The target is an OmpR/PhoB-type domain-containing protein from Hyphomicrobiales.

Target sequence: MPYLFEDFALDGDRRELRRGNELVPIEPQVFDLLQYLIGNRERVVSKDDLVDAVWQGRIVSDATLASRVNAARSALRDNGEQQRLVRTFPRRGFRFVGTVREEAGAEAIAPIEQAKPGLGIPARPSIAVLPFVNLSGDAD

Starting nanobody, numbered sequentially along the chain: QVQLQESGGGLVQAGGSLRLSCAASGNIFSRYAMGWYRQAPGKEREFVAAINIFGTPGYADSVKGRFTISRDNAKNTVYLQMNSLKPEDTAVYYCASGGGRYWGQGTQVTVSS

Predicted structure:
């Protein structure tokens, strides 16, 4: 089930990152890093946790980790100054801070339809009221 | 509480094959990369292979092309298929998780000439 955020789709099963309909080139290790951050987006992910989950438990220099985080930002048209989607928390780690939808069902977030039926039918739980980031395609 | 259990070690002739298994508790298996290290007598423990939580493998140069690591998420088990074994592969093989946060007890692999 893909993660959807802005106009991106990250599909863990296909191991593909798409922007709209186009495949975004991404190294496998950077893909795994991004997938981990998005999957753990509700918390700051420490450097140790990220290395332990993604780098097969091998020792990785801070410079190597920073290079891979910056590559993840570049794939998302983010950067180290804005940190729009991948944020660094100094001395703590990294967090994905974009608004994410998971496709749990085709109609989890449906357009406004006809008026509701009367009371007595349990309302579907709202999975999330996710504000789409109103992007025109420019980082400003 | 046992967290990593290895099996499959033994004695094998050079050129032969063995498959090592490591069963892990589910919270370790799903949270951390799993891997294999080995230690020959008189040598330091060295990395052999690992596979991360998404299934991406990594290998030491000395075993690339001969060893294959894989994972079975239904059984919380990682495997190390060792082919074309050499006497230099003789060692105690340890299953490890989280860069060495958890270690198995080790299983002996002996490759006779």
């Amino acid at each position: 089930m893909p993660y959807l955020f802005e106009d991106f789709a990250l599909d863990g099963d296909r191991r593909e990152l798409r922007r709209g309909n186009e495949l975004v080139p991404i190294e496998p290790q950077v893909f795994d890093l991004l997938q981990y951050l998005i999957g753990n987006r509700e918390r700051v992910v420490s450097k140790d946790d990220l290395v332990d989950a993604v780098w097969q438990g091998r020792i990785v220099s801070d410079a190597t980790l920073a290079s891979r985080v910056n590559a993840a930002r570049s794939a998302l048209r983010d950067n180290g100054e804005q940190q729009r989607l991948v944020r660094t928390f100094p001395r703590r780690g990294f967090r994905f801070v974009g608004t994410v939808r998971e496709e749990a069902g085709a109609e989890a977030i449906a357009p406004i339809e006809q008026a509701k039926p009367g009371l007595g039918i349990p309302a579907r739980p709202s999975i999330a009221v996710l504000p789409f980031v109103n992007l025109s395609g420019d980082a400003d | 509480q046992v967290q990593l259990q290895e099996s499959g070690g033994g004695l094998v002739q050079a050129g032969g094959s063995l498959r090592l298994s490591c069963a892990a508790s589910g919270n370790i298996f799903s949270r951390y990369a799993m891997g294999w290290y080995r230690q020959a007598p008189g040598k330091e423990r060295e990395f052999v292979a690992a596979i991360n939580i998404f299934g991406t493998p990594g290998y030491a140069d000395s075993v690339k092309g001969r060893f294959t690591i894989s994972r079975d998420n239904a059984k919380n088990t990682v495997y190390l298929q060792m082919n074309s074994l050499k006497p230099e592969d003789t060692a105690v093989y340890y299953c490890a998780s989280g860069g060495g946060r958890y270690w198995g007890q080790g299983t002996q692999v002996t490759v006779s000439s």

All structures here are computed, so every effect on binding is a prediction rather than a measurement.

A quick pass on the first trial, G58R, Y59K and R101K, suggests that it helps binding. In the binder's CDR2, Gly58 has no steady contact, whereas the new arginine hydrogen-bonds to the backbone of target Gln56 and lies against the target's own Arg58, despite their like charges. Binder position 59 stays out of contact, and Lys101 in CDR3 gives up the salt bridge to target Asp52. The pose shifts, and framework Phe47 leaves target Arg58. The new backbone bond plausibly drives the gain, though it is not tested alone. All three mutations enter the current lead.

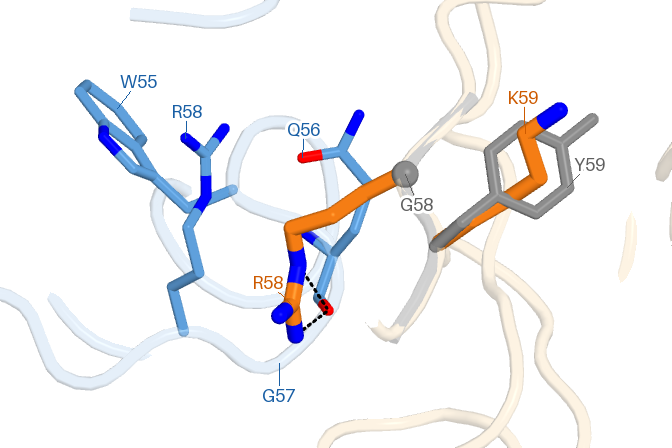
G58R and Y59K near target Gln56 and Arg58, with old side chains gray, new ones orange and target residues blue. Throughout, dashed lines are the polar contacts of just the one model drawn; a bond that most other predictions lack is treated as absent in the text.

Evaluated next, Y32M, I51S and G98Y give a binder predicted to bind far more weakly than the current lead. It has no reliable placement on the target, so we can only reason from the old contacts. Binder Tyr32 in CDR1 rests on target Asp52, while binder Ile51 and Gly98 just graze target Gln56 and Asp52, respectively. A tyrosine replacing glycine may crowd that aspartate.

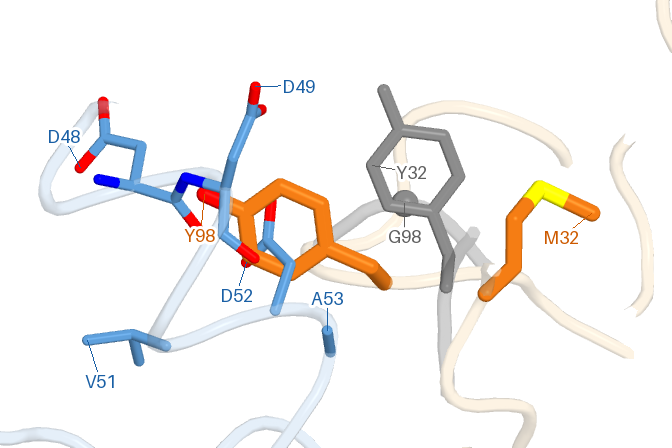
G98Y and Y32M overlaid on the earlier pose, near target Asp49, Asp52 and Ala53.

The F54S, G55H mutant should bind much less avidly than the current lead, and its model finds no convincing pose. Binder Phe54 in CDR2 lies across Asp32, Gln35 and Tyr36 on a target helix, a surface that serine is too small to cover. Binder Gly55 has no steady contact, but replacing it could strain the loop.

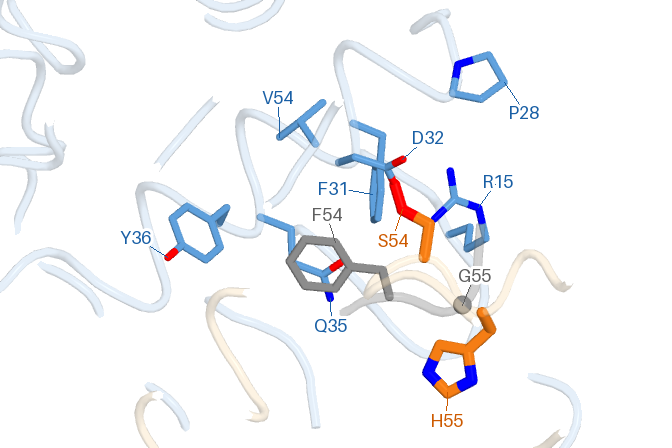
F54S and G55H beside target Asp32, Gln35 and Tyr36.

Y32G, F54H and G98R together are likely to be very detrimental to binding, relative to the current lead. Again the docking is uncertain. Histidine keeps a ring at binder position 54, but a smaller, more polar one, and Gly32 has no side chain to lay against target Asp52. Arg98 might in principle pair with that aspartate, but nothing here shows that it does.

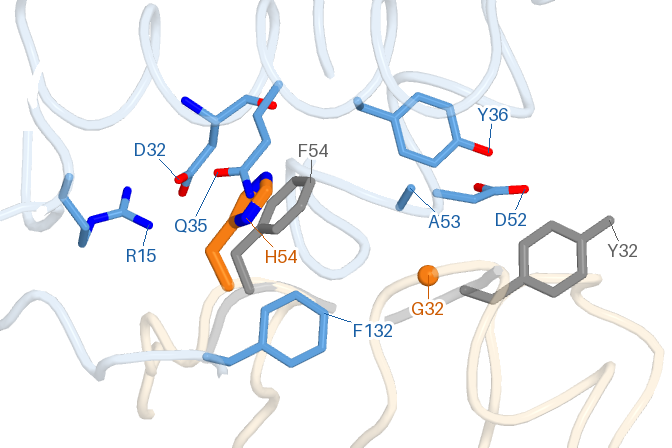
F54H and Y32G overlaid on the earlier pose, near target Tyr36 and Asp52.

A first look at A33V, F54G and R58Y predicts a severe loss of binding, with no dependable pose. Binder Ala33 makes a main-chain hydrogen bond with the backbone of target Asp52 and touches Gln56, and valine's branching could disturb that close approach. The binder also loses the Phe54 ring and the arginine that bonds to target Gln56, so the cause cannot be narrowed down.

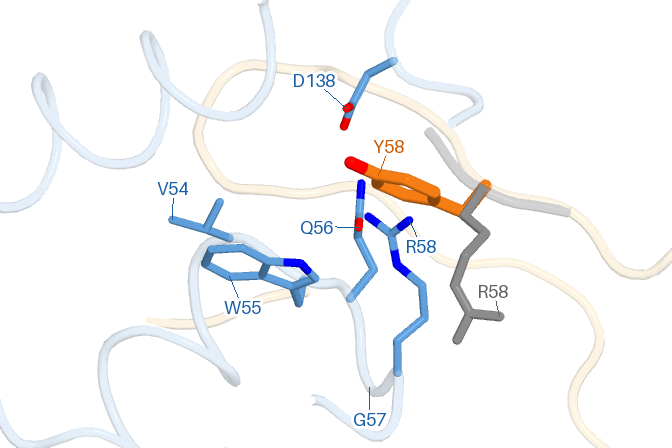
R58Y overlaid on the earlier pose, along the target loop from Trp55 to Arg58.

With F54Y, T56D and P57Q, the binder is expected to bind much more weakly than the current lead. The model cannot settle on a pose. Binder Thr56 hydrogen-bonds to target Asp32, so an aspartate there would set one carboxylate against another. Binder Pro57 only brushes target Gln56 but may shape CDR2. With those changes alongside it, we cannot tell whether tyrosine is tolerated at binder position 54.

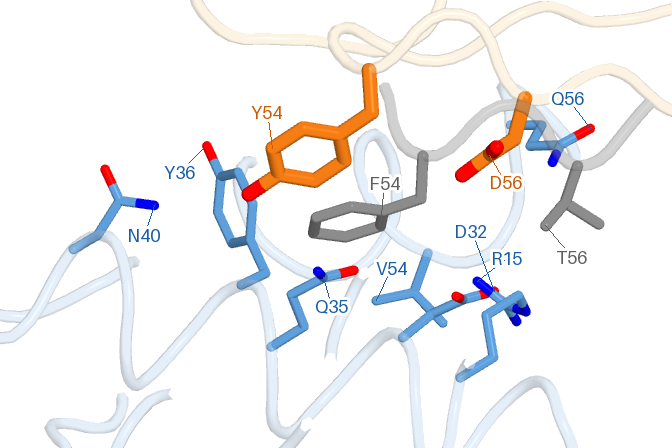
F54Y and T56D near target Arg15, Asp32 and Tyr36.

The R58G, K59Y, G99M mutant should bind less avidly than the current lead. Restoring glycine at binder position 58 removes the bond to the target Gln56 backbone, and position 59 remains idle. In CDR3, Met99 reaches target Asp48, Asp52 and Gly57, where glycine only skimmed Asp52. But the pose shifts: binder Ala33 loses its backbone bond, and binder Asn52 leaves target Val54 for the backbone of Ala53. The added surface apparently does not repay those losses.

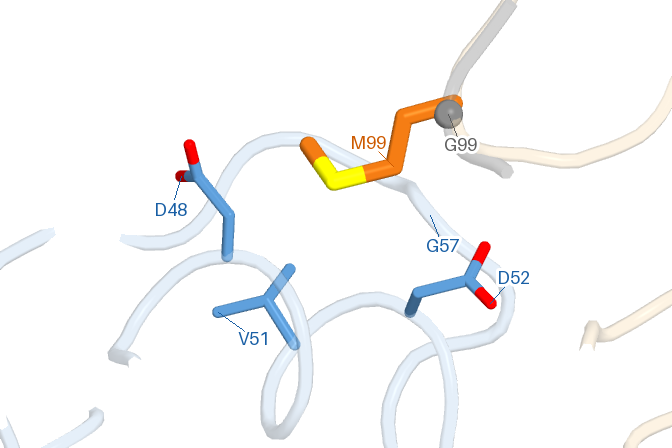
G99M among target Asp48, Asp52 and Gly57.

G99P with K101R is likely to benefit binding, relative to the current lead. Binder Arg101 recovers the salt bridge to target Asp52, which lysine scarcely reached. Pro99 makes only glancing contact with target Asp52, Gly57 and Arg58, so it may act by stiffening CDR3. Elsewhere, binder Ile53 settles against target Ala53 with a backbone-to-backbone hydrogen bond, binder Thr56 bonds to target Arg15, and binder Arg31 is no longer near the like-charged target Arg43. The credit cannot be divided, and both mutations are carried forward.

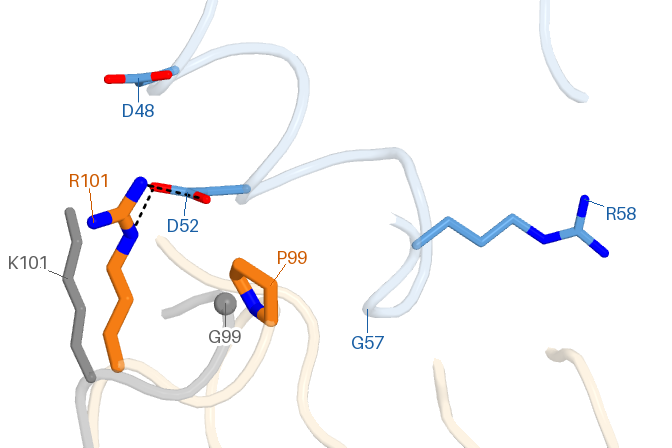
G99P and K101R near target Asp52, Gly57 and Arg58, with the old binder overlaid on the new pose.

A quick pass on A33S, P57T and R58G points to much poorer binding. Binder Ser33 adds a side-chain hydrogen bond to target Asp52, but Thr57 makes no steady contact and Gly58 cannot hold the target Gln56 backbone. Binder Ile53 loses its backbone bond, and binder Asn52 again slips from target Val54 to Ala53. That same slip accompanied R58G before, which suggests that the arginine helps keep CDR2 seated.

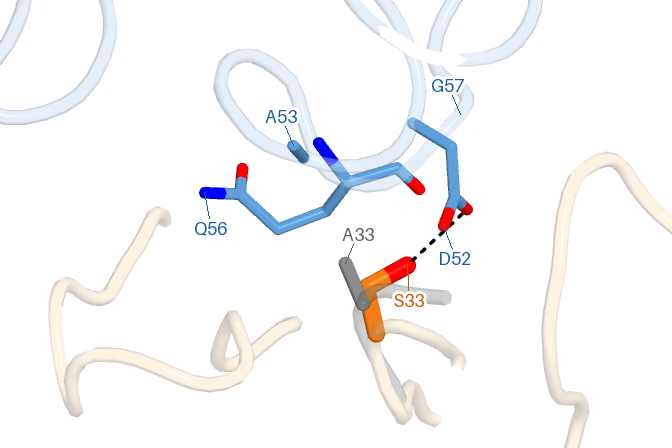
A33S beside target Asp52 and Gln56.

Evaluated together, A33V and I53N are predicted to bind far more weakly than the current lead, and yield no trustworthy complex. Binder Ile53 nestles against target Tyr36 and Ala53, a nonpolar contact that asparagine would fill poorly. Valine may also sit badly beside the backbone bond from binder position 33, although it has not appeared on its own.

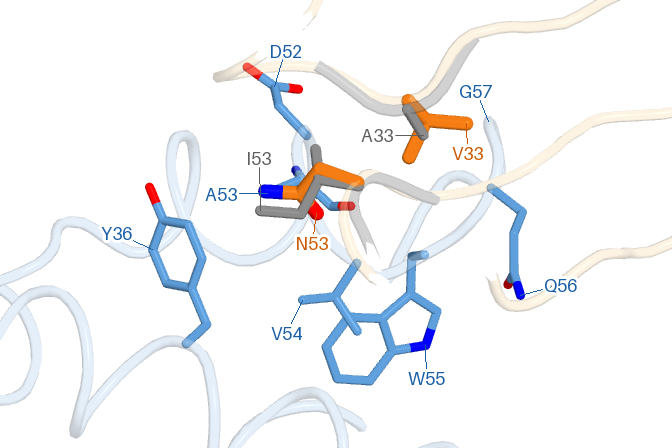
A33V and I53N overlaid on the earlier pose, near target Tyr36, Asp52 and Ala53.

The A50V, F54L mutant should bind far less avidly than the current lead. Both mutations look conservative, yet the placement becomes unreliable. Binder Ala50 sits against target Gln56, perhaps with little room to spare. Leucine keeps binder position 54 hydrophobic but lacks the flat face that phenylalanine presents to target Gln35 and Tyr36.

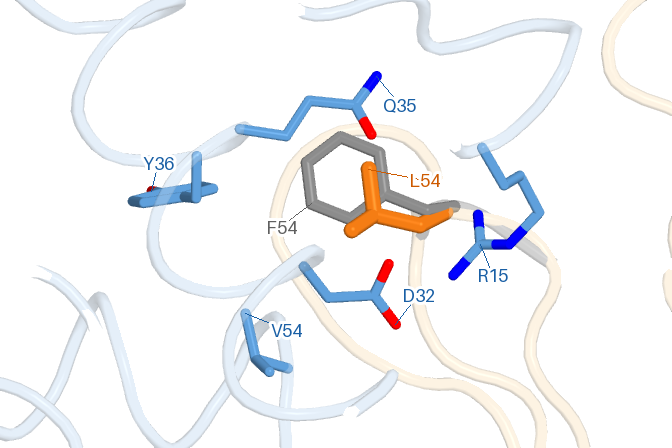
F54L overlaid on the earlier pose, beside target Asp32, Gln35 and Tyr36.

Y32S, A33W and T56S are likely, as a set, to improve binding over the current lead. Binder Ser32 hydrogen-bonds to target Asp52, where tyrosine simply leaned on it. Binder Trp33 keeps the backbone bond, adds a hydrogen bond to the same aspartate, and spreads over target Asp52, Gln56 and Gly57. Size alone, then, cannot be the objection to valine at this position. Binder Ser56 retains the bonds to target Asp32 and Gln56 but drops the one to Arg15. The fuller engagement of Asp52 probably explains the gain, and all three mutations join the current lead.

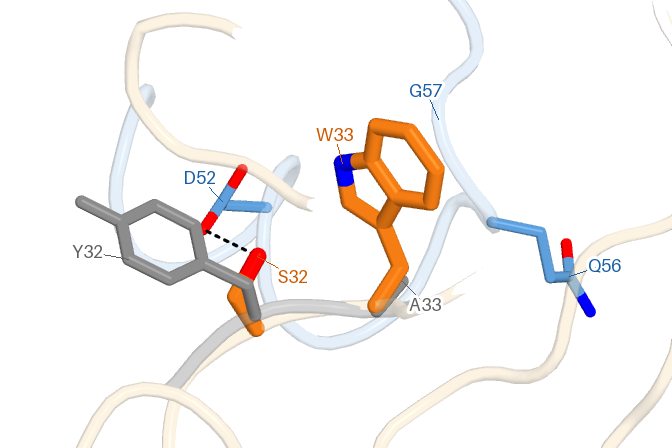
A33W and Y32S near target Asp52, Gln56 and Gly57, with the old binder overlaid on the new pose.

On a first look, R31V, P57A and R58S seem to hurt predicted binding badly, leaving no credible pose. Binder Arg31, which began in a salt bridge with target Asp49, by now only grazes Asp52 and Ala53, and binder Pro57 is similarly peripheral. The clearest loss is binder Arg58, since serine is probably too short to reach the target Gln56 backbone.

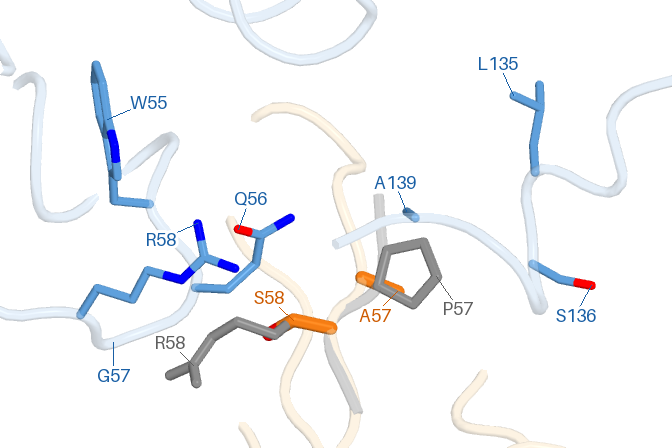
R58S and P57A overlaid on the earlier pose, near target Gln56 and Arg58.

With P57S and R58F, the computed binding is much weaker than that of the current lead. Binder Ser57 brushes target Gln56 just as proline did. Binder Phe58 still lies against target Arg58 and removes the like-charge pairing, but its ring cannot hydrogen-bond to Gln56. Binder Trp33 and Ile53 lose their backbone bonds too, and binder Asn52 no longer packs against target Val54. The arginine's polar tip seems to be worth more than the repulsion costs, though losing the proline may contribute.

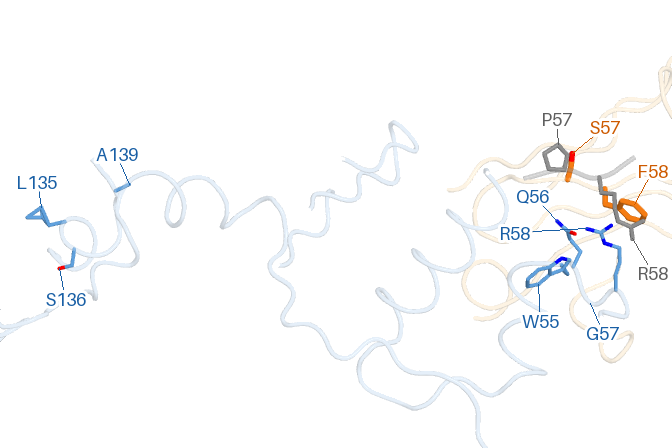
R58F and P57S beside target Gln56, Gly57 and Arg58.

The N52M, R58Y mutant should bind much less avidly than the current lead, and its position on the target is ill defined. Binder Asn52 links the side chain of target Asp32 to the backbone of Val54 through hydrogen bonds that methionine cannot reproduce. Binder Arg58 is removed at the same time, so either mutation could be responsible.

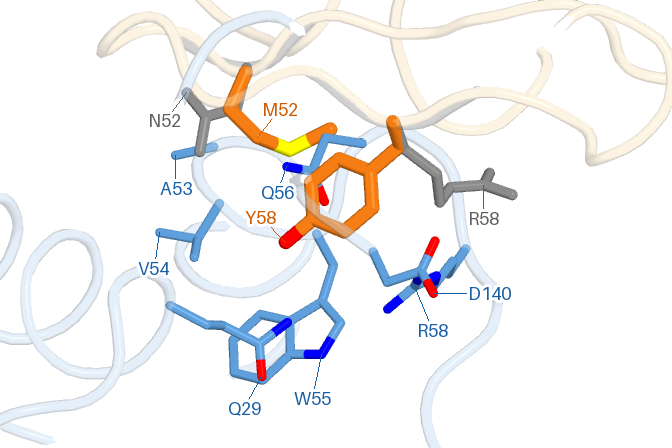
R58Y and N52M overlaid on the earlier pose, near target Val54, Gln56 and Arg58.

A50D with G98D is likely to be strongly detrimental to binding, relative to the current lead. No well-supported pose emerges. Binder Asp50 would put a charge where a methyl group meets target Gln56, and binder Asp98 would bring a negative charge close to target Asp52. Poor solvation and repulsion are both reasonable suspects.

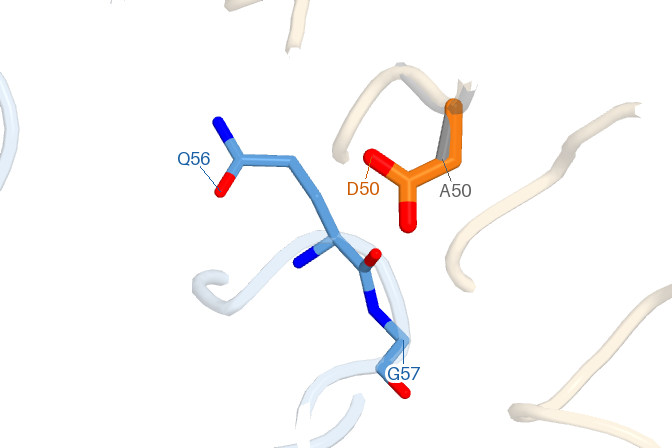
A50D overlaid on the earlier pose, beside target Gln56 and Gly57.

A quick pass on W33A, S56T and R58S predicts a large drop in binding. The pose shifts, and binder Ala33 keeps only its contact with target Gln56. Binder Thr56 bonds to target Arg15 and Asp32 but no longer to Gln56, which binder Ser58 hardly reaches. Ala33 and Thr56 both made their backbone bonds in earlier leads, so the missing arginine may be loosening the whole site, on top of the lost tryptophan surface.

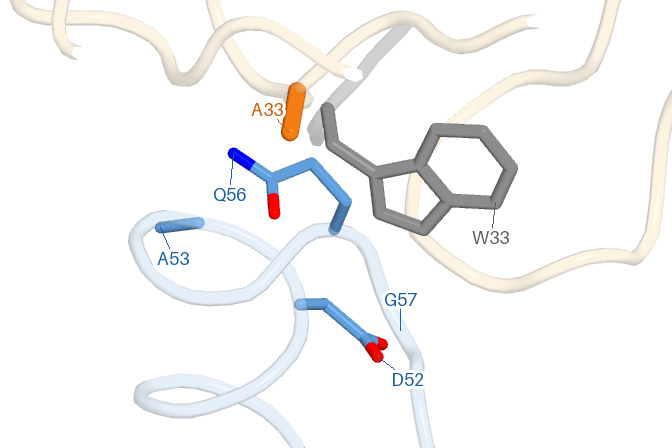
W33A beside target Asp52, Gln56 and Gly57.

The best design overall comes from the twelfth trial and carries Y32S, A33W, T56S, G58R, Y59K and G99P. It is predicted to bind far better than the starting nanobody, with a confidently modelled interface.

Final sequence: QVQLQESGGGLVQAGGSLRLSCAASGNIFSRSWMGWYRQAPGKEREFVAAINIFGSPRKADSVKGRFTISRDNAKNTVYLQMNSLKPEDTAVYYCASGPGRYWGQGTQVTVSS

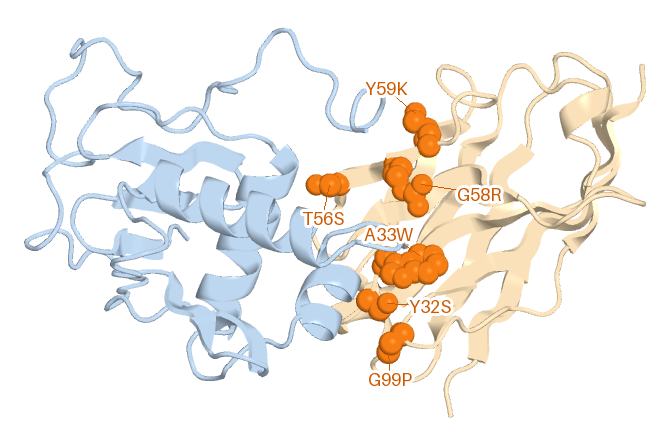
The final complex, with the target pale blue, the binder pale orange and side chains that differ from the start as orange spheres.

The predictions favor a binder that grips target Asp52 and the Gln56 loop while covering the helix that bears Asp32, Gln35 and Tyr36. In CDR1, they favor a small hydrogen-bonding residue at position 32 and tryptophan at 33, both engaging target Asp52. In CDR2, they favor a small Ala50 against target Gln56, Asn52 and a hydroxyl at 56 to bond with target Asp32, and nonpolar Ile53 and Phe54 against target Tyr36. Binder Arg58 supplies a long hydrogen-bond donor for the target Gln56 backbone. Pro99 and Arg101 in CDR3 arrive together with a predicted gain, though neither is a main contact in the final model.

The models argue against replacing binder Phe54 or Arg58, placing acidic side chains near target Asp32 or Asp52, and enlarging binder Ala50 or Gly98. Every trial combines mutations, so these are patterns rather than isolated effects. Above all, the predictions favor new contacts that leave the hydrogen bonds to the target's backbone intact.